# Designing a minibinder against a KEOPS complex Pcc1-like subunit

The target is a KEOPS complex Pcc1-like subunit from unclassified Halobacteriales.

Target sequence: MMILHKTRGDQHATERTFRVRTAIRVPRNDGSELLADATRRVETTEGVDSAEVVELHGVDPGLSATTVRLEIRVDAKLEVAVLERRLADAPGVETVGNVERE

Starting binder sequence: SEEELIERYERQLVALFDYAEDALLRLRREGASVAELERKLRRNFAGILHFIRIAARRSPRAGRRLRRRYRILRRRAIRRVLGEGATLPD

Co-folded model of the target and the binder:
Amino acid sequence: MMILHKTRGDQHATERTFRVRTAIRVPRNDGSELLADATRRVETTEGVDSAEVVELHGVDPGLSATTVRLEIRVDAKLEVAVLERRLADAPGVETVGNVERE
Amino acid sequence: SEEELIERYERQLVALFDYAEDALLRLRREGASVAELERKLRRNFAGILHFIRIAARRSPRAGRRLRRRYRILRRRAIRRVLGEGATLPD
Repeated sequence: MMILHKTRGDQHATERTFRVRTAIRVPRNDGSELLADATRRVETTEGVDSAEVVELHGVDPGLSATTVRLEIRVDAKLEVAVLERRLADAPGVETVGNVERE
Repeated sequence: SEEELIERYERQLVALFDYAEDALLRLRREGASVAELERKLRRNFAGILHFIRIAARRSPRAGRRLRRRYRILRRRAIRRVLGEGATLPD
């Protein structure tokens, strides 16, 4: 068995934990619990295995939605750039801060 | 400072209750059953308690302050959504 380029070949297969700062817009109309709804939007992003809120930085009510500013721990088998791009495209996600591997 | 952090958490606690109450009062106006309102209140309270645990990990003093305030705000939410004299056992 021969290992020649171990670091590059394994990157996208390895489970990684990331710390993500994000602002998520959550509609007010269904009575769902706010943090769970916001977390679900991250959790359902393609390639994300799990998400957990680790800090709440703000809750900003609006006319049709409430924006929550969160820090979330994310487990995924993704490169940081891919995760950042997919989170930025997820429904309701308004901003994605620096995505940092833990 | 720790006191500034606790004040931020207290504002966030109030905002979380305001969100839940506003949403559930809308559902009540739209004809939601008492059972549905109770279920959603319990879910929202569980989420608020989750936030309090996050705060307590950062500052045990914050956790204690928020739990005291939580008891008051929980009672208010039950009265507003379910009516005067209503209860919602833990």

Every structure here is a computed model, and every binding outcome is predicted from those models rather than measured.

## Asp22Glu, Leu27Gly, Asn44Leu and Phe51Tyr

In the starting binder, Asp22 forms a salt bridge with target Arg28, and Leu27 grazes target Asp30 and Gly31. Asn44 hydrogen-bonds to the target's Gly31 backbone, while Phe51 rests on target Leu56. How do these substitutions affect the predicted favourability of binding?

It falls sharply. No reliable pose emerges, so contacts cannot explain the result. Glycine may weaken the first helix, and leucine cannot make asparagine's hydrogen bond, but neither effect is isolated.

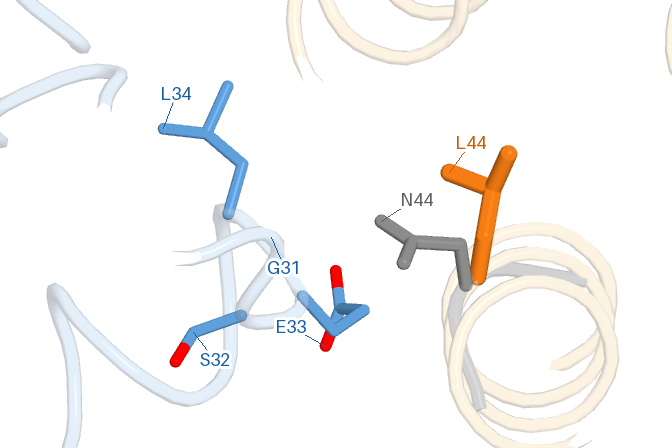
Asn44Leu, laid onto the earlier pose near target Gly31 to Leu34, with the old side chain gray, the new one orange and target residues blue. In every panel, a dashed line is a polar contact in that particular model; the discussion ignores those that don't recur across predictions.

## Gly47His

Gly47, on the binder's second helix, lies just within reach of target Glu33 and Leu35. Would the histidine variant be expected to bind less well than the running best?

Yes, much less well. His47 hydrogen-bonds to target Glu33, but binder Arg8 and Tyr9 lose contacts around target Glu55. The added bulk probably shifts the binder, costing more than the new bond repays.

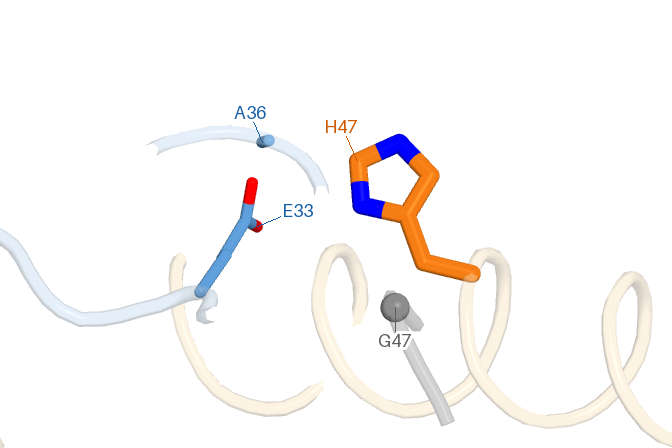
Gly47His beside target Glu33 and Ala36.

## Leu16Ile, Ala23Gln, Arg26His and Arg57Lys

Binder Leu16 sits against target Leu34. Ala23, Arg26 and Arg57 only brush the target's Gly31, Asn29 and Glu52, respectively. What is the modelled impact on the bound state?

It is strongly destabilised. Ile16 moves to target Leu35, and Gln23 hydrogen-bonds to the target's Arg28 and Gly31 backbone, while His26 and Lys57 make no lasting contact. Glutamine may crowd the loop, though any of the substitutions could be responsible.

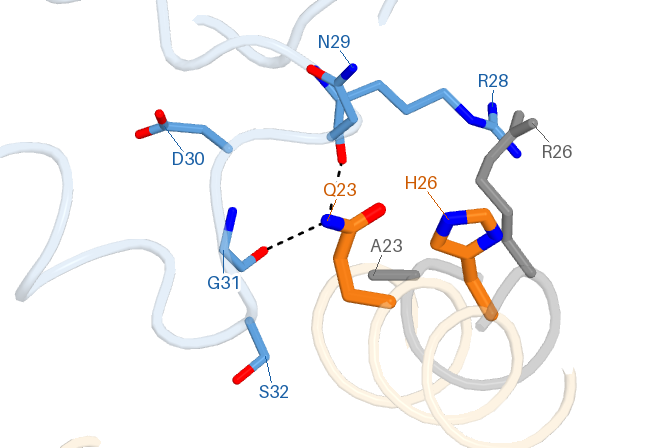
Ala23Gln and Arg26His beside the target loop from Arg28 to Ser32.

## Ala23Ser

Ala23, on the binder's first helix, lightly touches target Gly31. How does serine change the computed favourability of binding?

It goes up, and this design becomes the running best. Ser23 still only grazes Gly31, although binder Lys40 gains a salt bridge with target Asp30. A small polar group plausibly suits the exposed loop backbone, but serine's own contacts do not explain the gain.

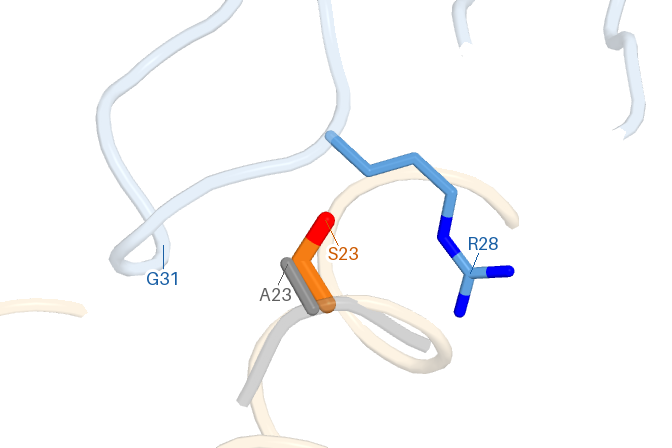
Ala23Ser near target Arg28 and Gly31.

## Glu30Arg

Binder Glu30 has no persistent contact with the target. Is the arginine variant predicted to bind less well than the running best?

No, about as well, and it is not kept. Arg30 just reaches target Asp30, while binder Lys40 stops packing against that residue. The charge reversal apparently matters little without a close pairing.

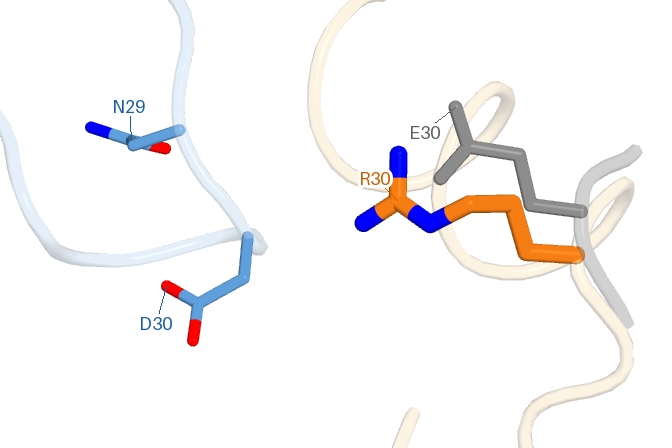
Glu30Arg near target Asn29 and Asp30.

## Gln12Ile, Leu16Met, Tyr19His and Glu30Arg

Binder Gln12 hydrogen-bonds to the target backbone at Leu56 and His57. Leu16 now only skims target Leu34 and nearby hydrophobic residues, Tyr19 lies against target Leu34 and Thr66, and Glu30 is free. How would you characterise the predicted effect on the bound state?

It is stabilised, and all four substitutions join Ser23 in the running best. Ile12 covers the target strand from Leu56 to Gly58, and Met16 meets target Leu34. His19 keeps tyrosine's packing partners, adds target Arg28, and hydrogen-bonds to target Thr66 and the Ser32 backbone. Arg30 bonds to the target's Asn29 backbone.

Binder Asp22 and Ser23 also settle against target Arg28, although Lys40 loses its salt bridge. Closer hydrophobic packing and a compact polar ring probably help, but the credit belongs to the group.

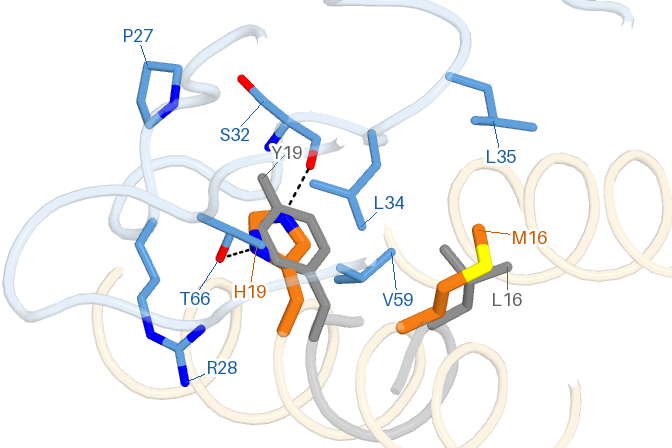
Tyr19His and Leu16Met among target Arg28, Ser32, Leu34 and Thr66.

## Tyr9Pro, Arg30Glu, Asn44Thr and Ile54Leu

Binder Tyr9 hydrogen-bonds to target Glu55, Arg30 and Asn44 to the target's loop backbone, and Ile54 leans on target Val53. What happens to the modelled favourability of binding?

It drops steeply. Pro9 and Glu30 make no stable contact, Thr44 bonds to target Ser32 instead of Gly31, and Leu54 touches target Val53 and Val54. Binder His19 loses its Ser32 bond. Proline may distort the first helix, though it is not tested alone.

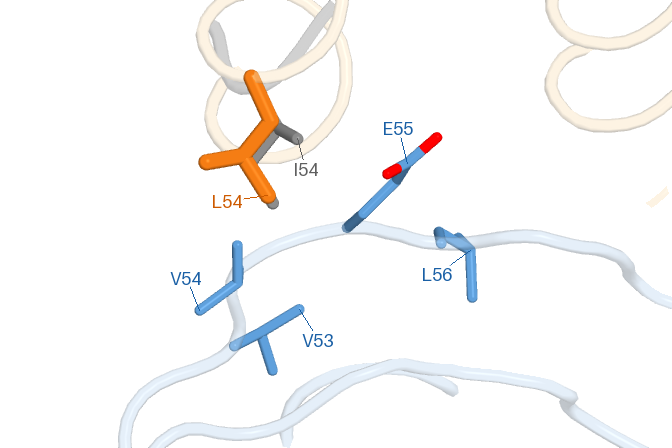
Ile54Leu against the target strand from Val53 to Leu56.

## Ser23Gln, Arg26Ile, Lys40Ser and Asn44Lys

All four original residues hydrogen-bond to the target backbone: Ser23 at Asn29, Asp30 and Gly31, Arg26 at Arg28 and Leu63, Lys40 at Asp30, and Asn44 at Gly31. Would this variant be expected to bind less well than the running best?

Yes, less well. Of serine's bonds, Gln23 keeps only the one to Asp30. Ile26 scarcely reaches the target and Ser40 disengages, although Lys44 bonds to the target's Gly31 and Ser32 backbone. A thinner hydrogen-bond network around the loop is the likely cost.

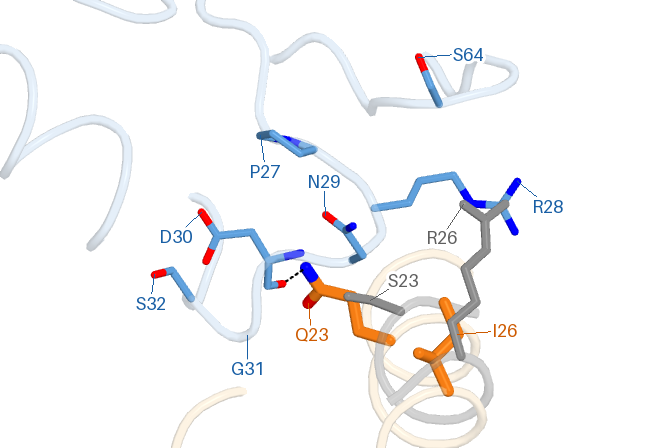
Ser23Gln and Arg26Ile beside target Pro27 to Ser32 and Ser64.

## His19Arg, Leu24Gly, Arg26Tyr and Gly47His

Binder His19 links target Ser32 and Thr66, Leu24 rests on target Gly31, Arg26 bonds to the target backbone, and Gly47 skims target Glu33 and Leu35. How does the bound state fare in the model?

It is greatly destabilised. Arg19 keeps the Thr66 bond but trades Ser32 for target Pro27, Gly24 loses contact, and Tyr26 merely lies against target Asn29. His47 presses on target Glu33 to Leu35. Given its earlier solo result, His47 could account for the decline, though the others may contribute.

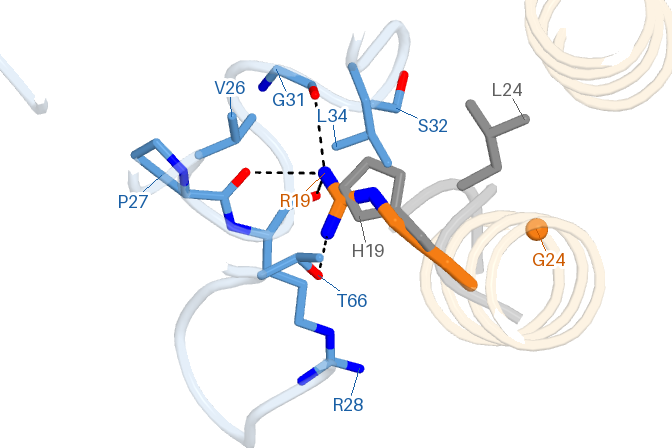
His19Arg and Leu24Gly near target Pro27, Gly31, Ser32 and Thr66.

## Leu27Val, Arg30Ala, Arg43Ala and His50Ala

Binder Leu27 touches target Asp30, Arg30 bonds to the target's Asn29 backbone, Arg43 brushes target Glu33, and His50 rests on target Leu35. How is the predicted favourability of binding affected?

It is essentially unaffected, so the running best stands. Val27 keeps its contact, Ala30 has none, and Ala43 and Ala50 graze their old partners. These larger side chains seem to contribute little.

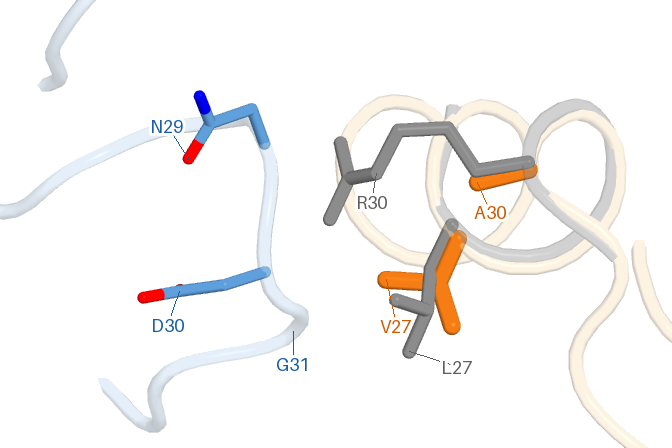
Leu27Val and Arg30Ala near target Asn29, Asp30 and Gly31.

## Ala15Pro, Asp22Glu, Arg30His and Asn44Gln

Binder Ala15 touches target Val59, Asp22 pairs with target Arg28, and Arg30 and Asn44 bond to the target's loop backbone. Is this variant predicted to bind less well than the running best?

No, about as well, and nothing is carried forward. Pro15 touches target Val59 and Pro61, Glu22 meets Arg28 without a salt bridge, and His30 disengages. Gln44 bonds to the target's Gly31 and Ser32 backbone, suggesting that a longer amide can do asparagine's job.

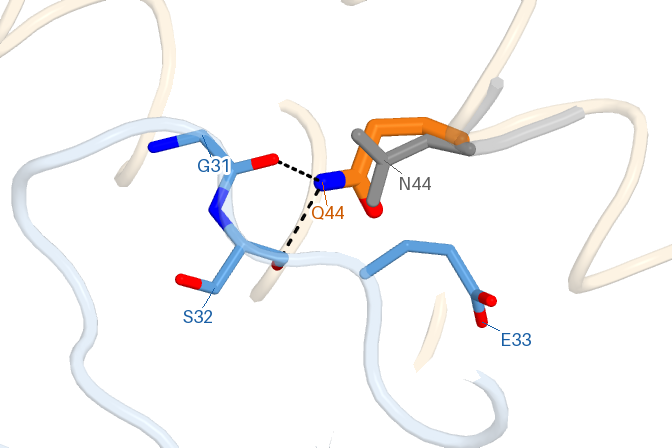
Asn44Gln beside target Gly31, Ser32 and Glu33.

## Tyr9Leu, Ser23Gly, Asn44Glu and His50Asn

Binder Tyr9 bonds to target Glu55, Ser23 and Asn44 hold the target's loop backbone, and His50 contacts target Leu35. What is the computed impact on the bound state?

It is destabilised. Leu9 only brushes target Leu56, while Asn50 keeps the Leu35 contact. Gly23 and Glu44 lose their positions' backbone bonds, and Glu44 sits near the like charge of target Glu33. A looser hold on the loop and charge repulsion are both plausible causes.

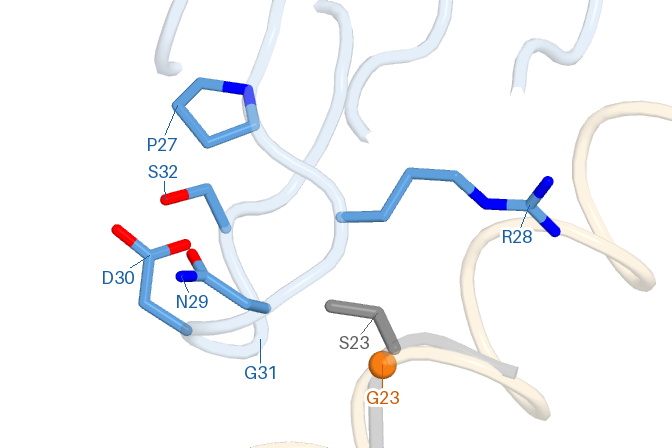
Ser23Gly beside target Pro27 to Ser32.

## Gly47Met

Binder Gly47 makes only glancing contact with target Glu33 and Leu35. How does methionine affect the predicted favourability of binding?

It goes down a long way. Met47 lies against target Glu33, Leu34 and Leu35, but binder Met16 slips from Leu34 to Leu35, and Asp22 and Ser23 stop packing against target Arg28. Polar histidine and flexible, hydrophobic methionine each fare badly alone, which points to lack of room.

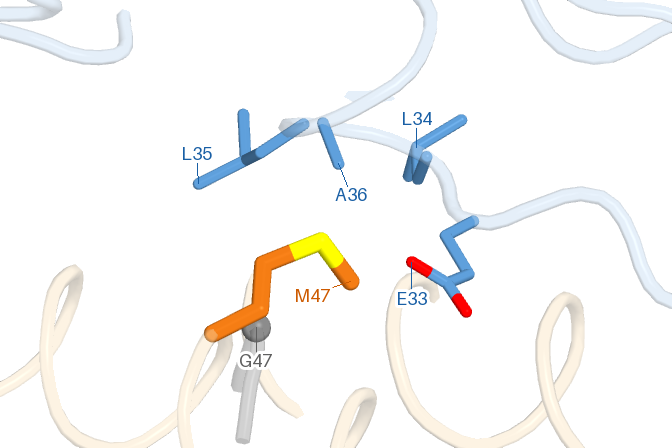
Gly47Met against target Glu33 to Ala36.

## Arg26Lys, Arg30Asn, Phe51Tyr and Arg58Tyr

Binder Arg26 and Arg30 bond to the target backbone, Phe51 rests on target Leu56, and Arg58 forms a salt bridge with target Glu55. Would the variant be expected to bind less well than the running best?

No, it is roughly level and is not adopted. Lys26 keeps the bond to target Leu63, Asn30 disengages, and Tyr51 still covers Leu56. Tyr58 lies against Glu55 and bonds to the target's Val54 backbone, perhaps offsetting both the lost salt bridge and binder Tyr9's release of Glu55.

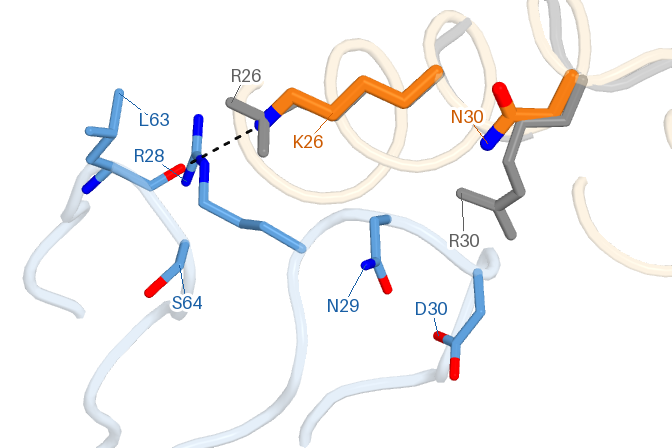
Arg26Lys and Arg30Asn near target Arg28, Asn29, Asp30 and Leu63.

## Arg43Glu

Binder Arg43 is in marginal contact with target Glu33. How would you describe the modelled effect of glutamate on the bound state?

It is practically unaltered, and the running best remains. Glu43 also just grazes Glu33, while binder Lys40 loses its bond to the target's Asp30 backbone. Position 43 is probably too peripheral for its charge to matter.

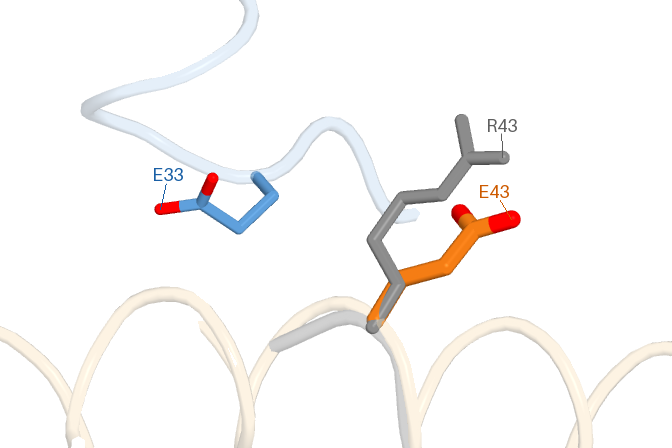
Arg43Glu near target Glu33.

## Met16Phe, Asp18His, Gly47Tyr and Ile54Thr

Binder Met16 and Ile54 sit against target Leu34 and Val53, respectively. Asp18 skims target Arg28, and Gly47 skims target Glu33 and Leu35. What becomes of the computed favourability of binding?

It falls greatly. Phe16 spans target Leu34, Leu35 and Leu56, His18 stays marginal, Tyr47 meets target Leu35 and Ala36, and Thr54 loses contact. Binder Tyr9 and His19 lose hydrogen bonds. Crowding at position 47 is again a likely contributor.

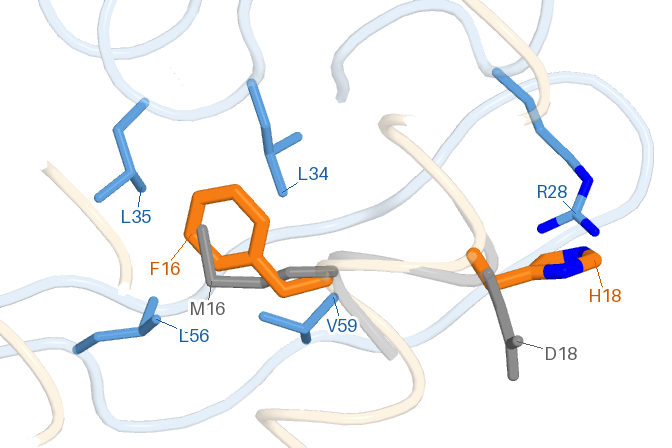
Met16Phe and Asp18His near target Arg28, Leu34, Leu35 and Leu56.

## Asp18Trp

Binder Asp18 hardly reaches target Arg28. Is the tryptophan variant predicted to bind less well than the running best?

No, about as well, and it is not retained. Trp18 finds no lasting partner, and binder Asp22 and Arg26 give up some contact. The ring probably faces solvent, where its size gains nothing.

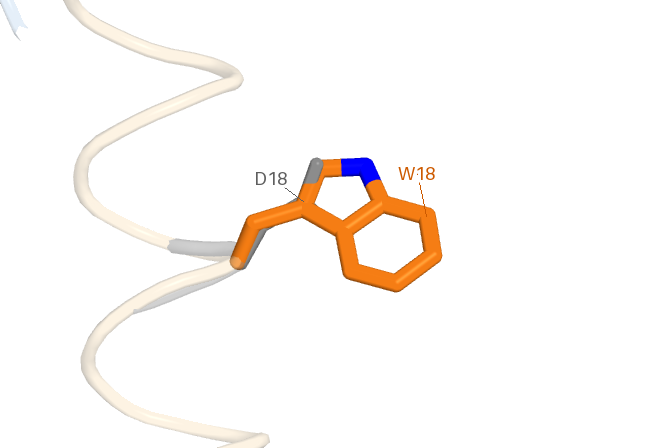
Asp18Trp, with no target residue close enough to be drawn.

## Arg8Tyr, His19Ser, Gly47Asn and His50Ile

Binder Arg8 brushes target Leu56 and His57, His19 bonds to target Ser32 and Thr66, Gly47 skims target Glu33 and Leu35, and His50 rests on Leu35. What is the predicted impact on the bound state?

It is severely destabilised, and the model yields no dependable pose from which to read contacts. Shrinking His19 and filling the space at Gly47 are both plausible causes.

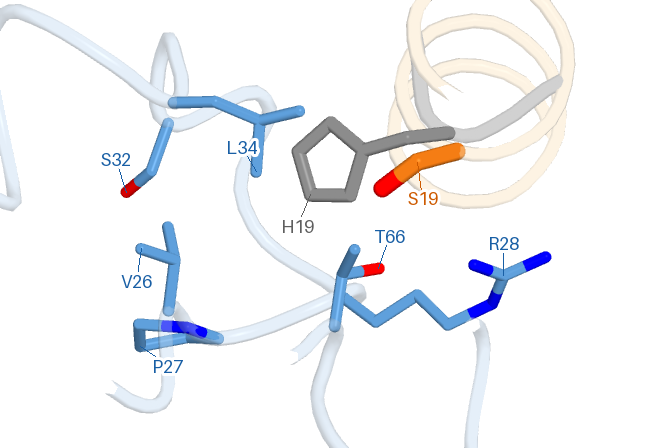
His19Ser, laid onto the earlier pose near target Arg28, Ser32, Leu34 and Thr66.

## The overall best design

The best design carries Gln12Ile, Leu16Met, Tyr19His, Ala23Ser and Glu30Arg. It is predicted to bind far better than the starting design, with a confidently modelled interface.

Final binder sequence: SEEELIERYERILVAMFDHAEDSLLRLRRRGASVAELERKLRRNFAGILHFIRIAARRSPRAGRRLRRRYRILRRRAIRRVLGEGATLPD

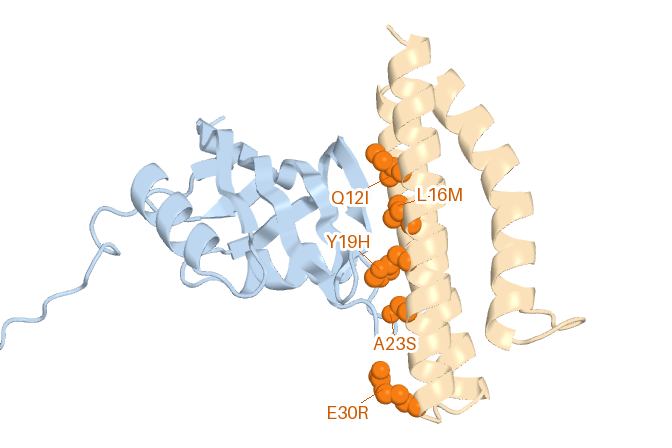
The final complex, with the target pale blue, the binder pale orange and the side chains that differ from the start as orange spheres.

## What this target wants from a binder

The predictions favour hydrophobic cover for the target's Leu34 and its Val53 to Val59 strand, supplied by binder Ile12, Ala15, Met16, Phe51 and Ile54. Binder Tyr9 and Arg58 engage target Glu55, though those particular bonds appear replaceable.

Along the target's Arg28 to Glu33 loop, the models favour hydrogen-bonding side chains that fit closely: histidine at binder position 19, serine at 23, arginine or lysine at 26, lysine at 40 and an amide at 44. Of these, only Ser23 is supported by a lone substitution. Binder positions 18, 30 and 43 appear tolerant, and 27 and 50 accept smaller residues.

Above all, the predictions favour keeping glycine at binder position 47, since every design with a side chain there fares much worse, even when it makes new contacts. More tentatively, they argue against glutamine or glycine at 23, an acid at 44, and removing hydrogen-bond donors from around the target's loop.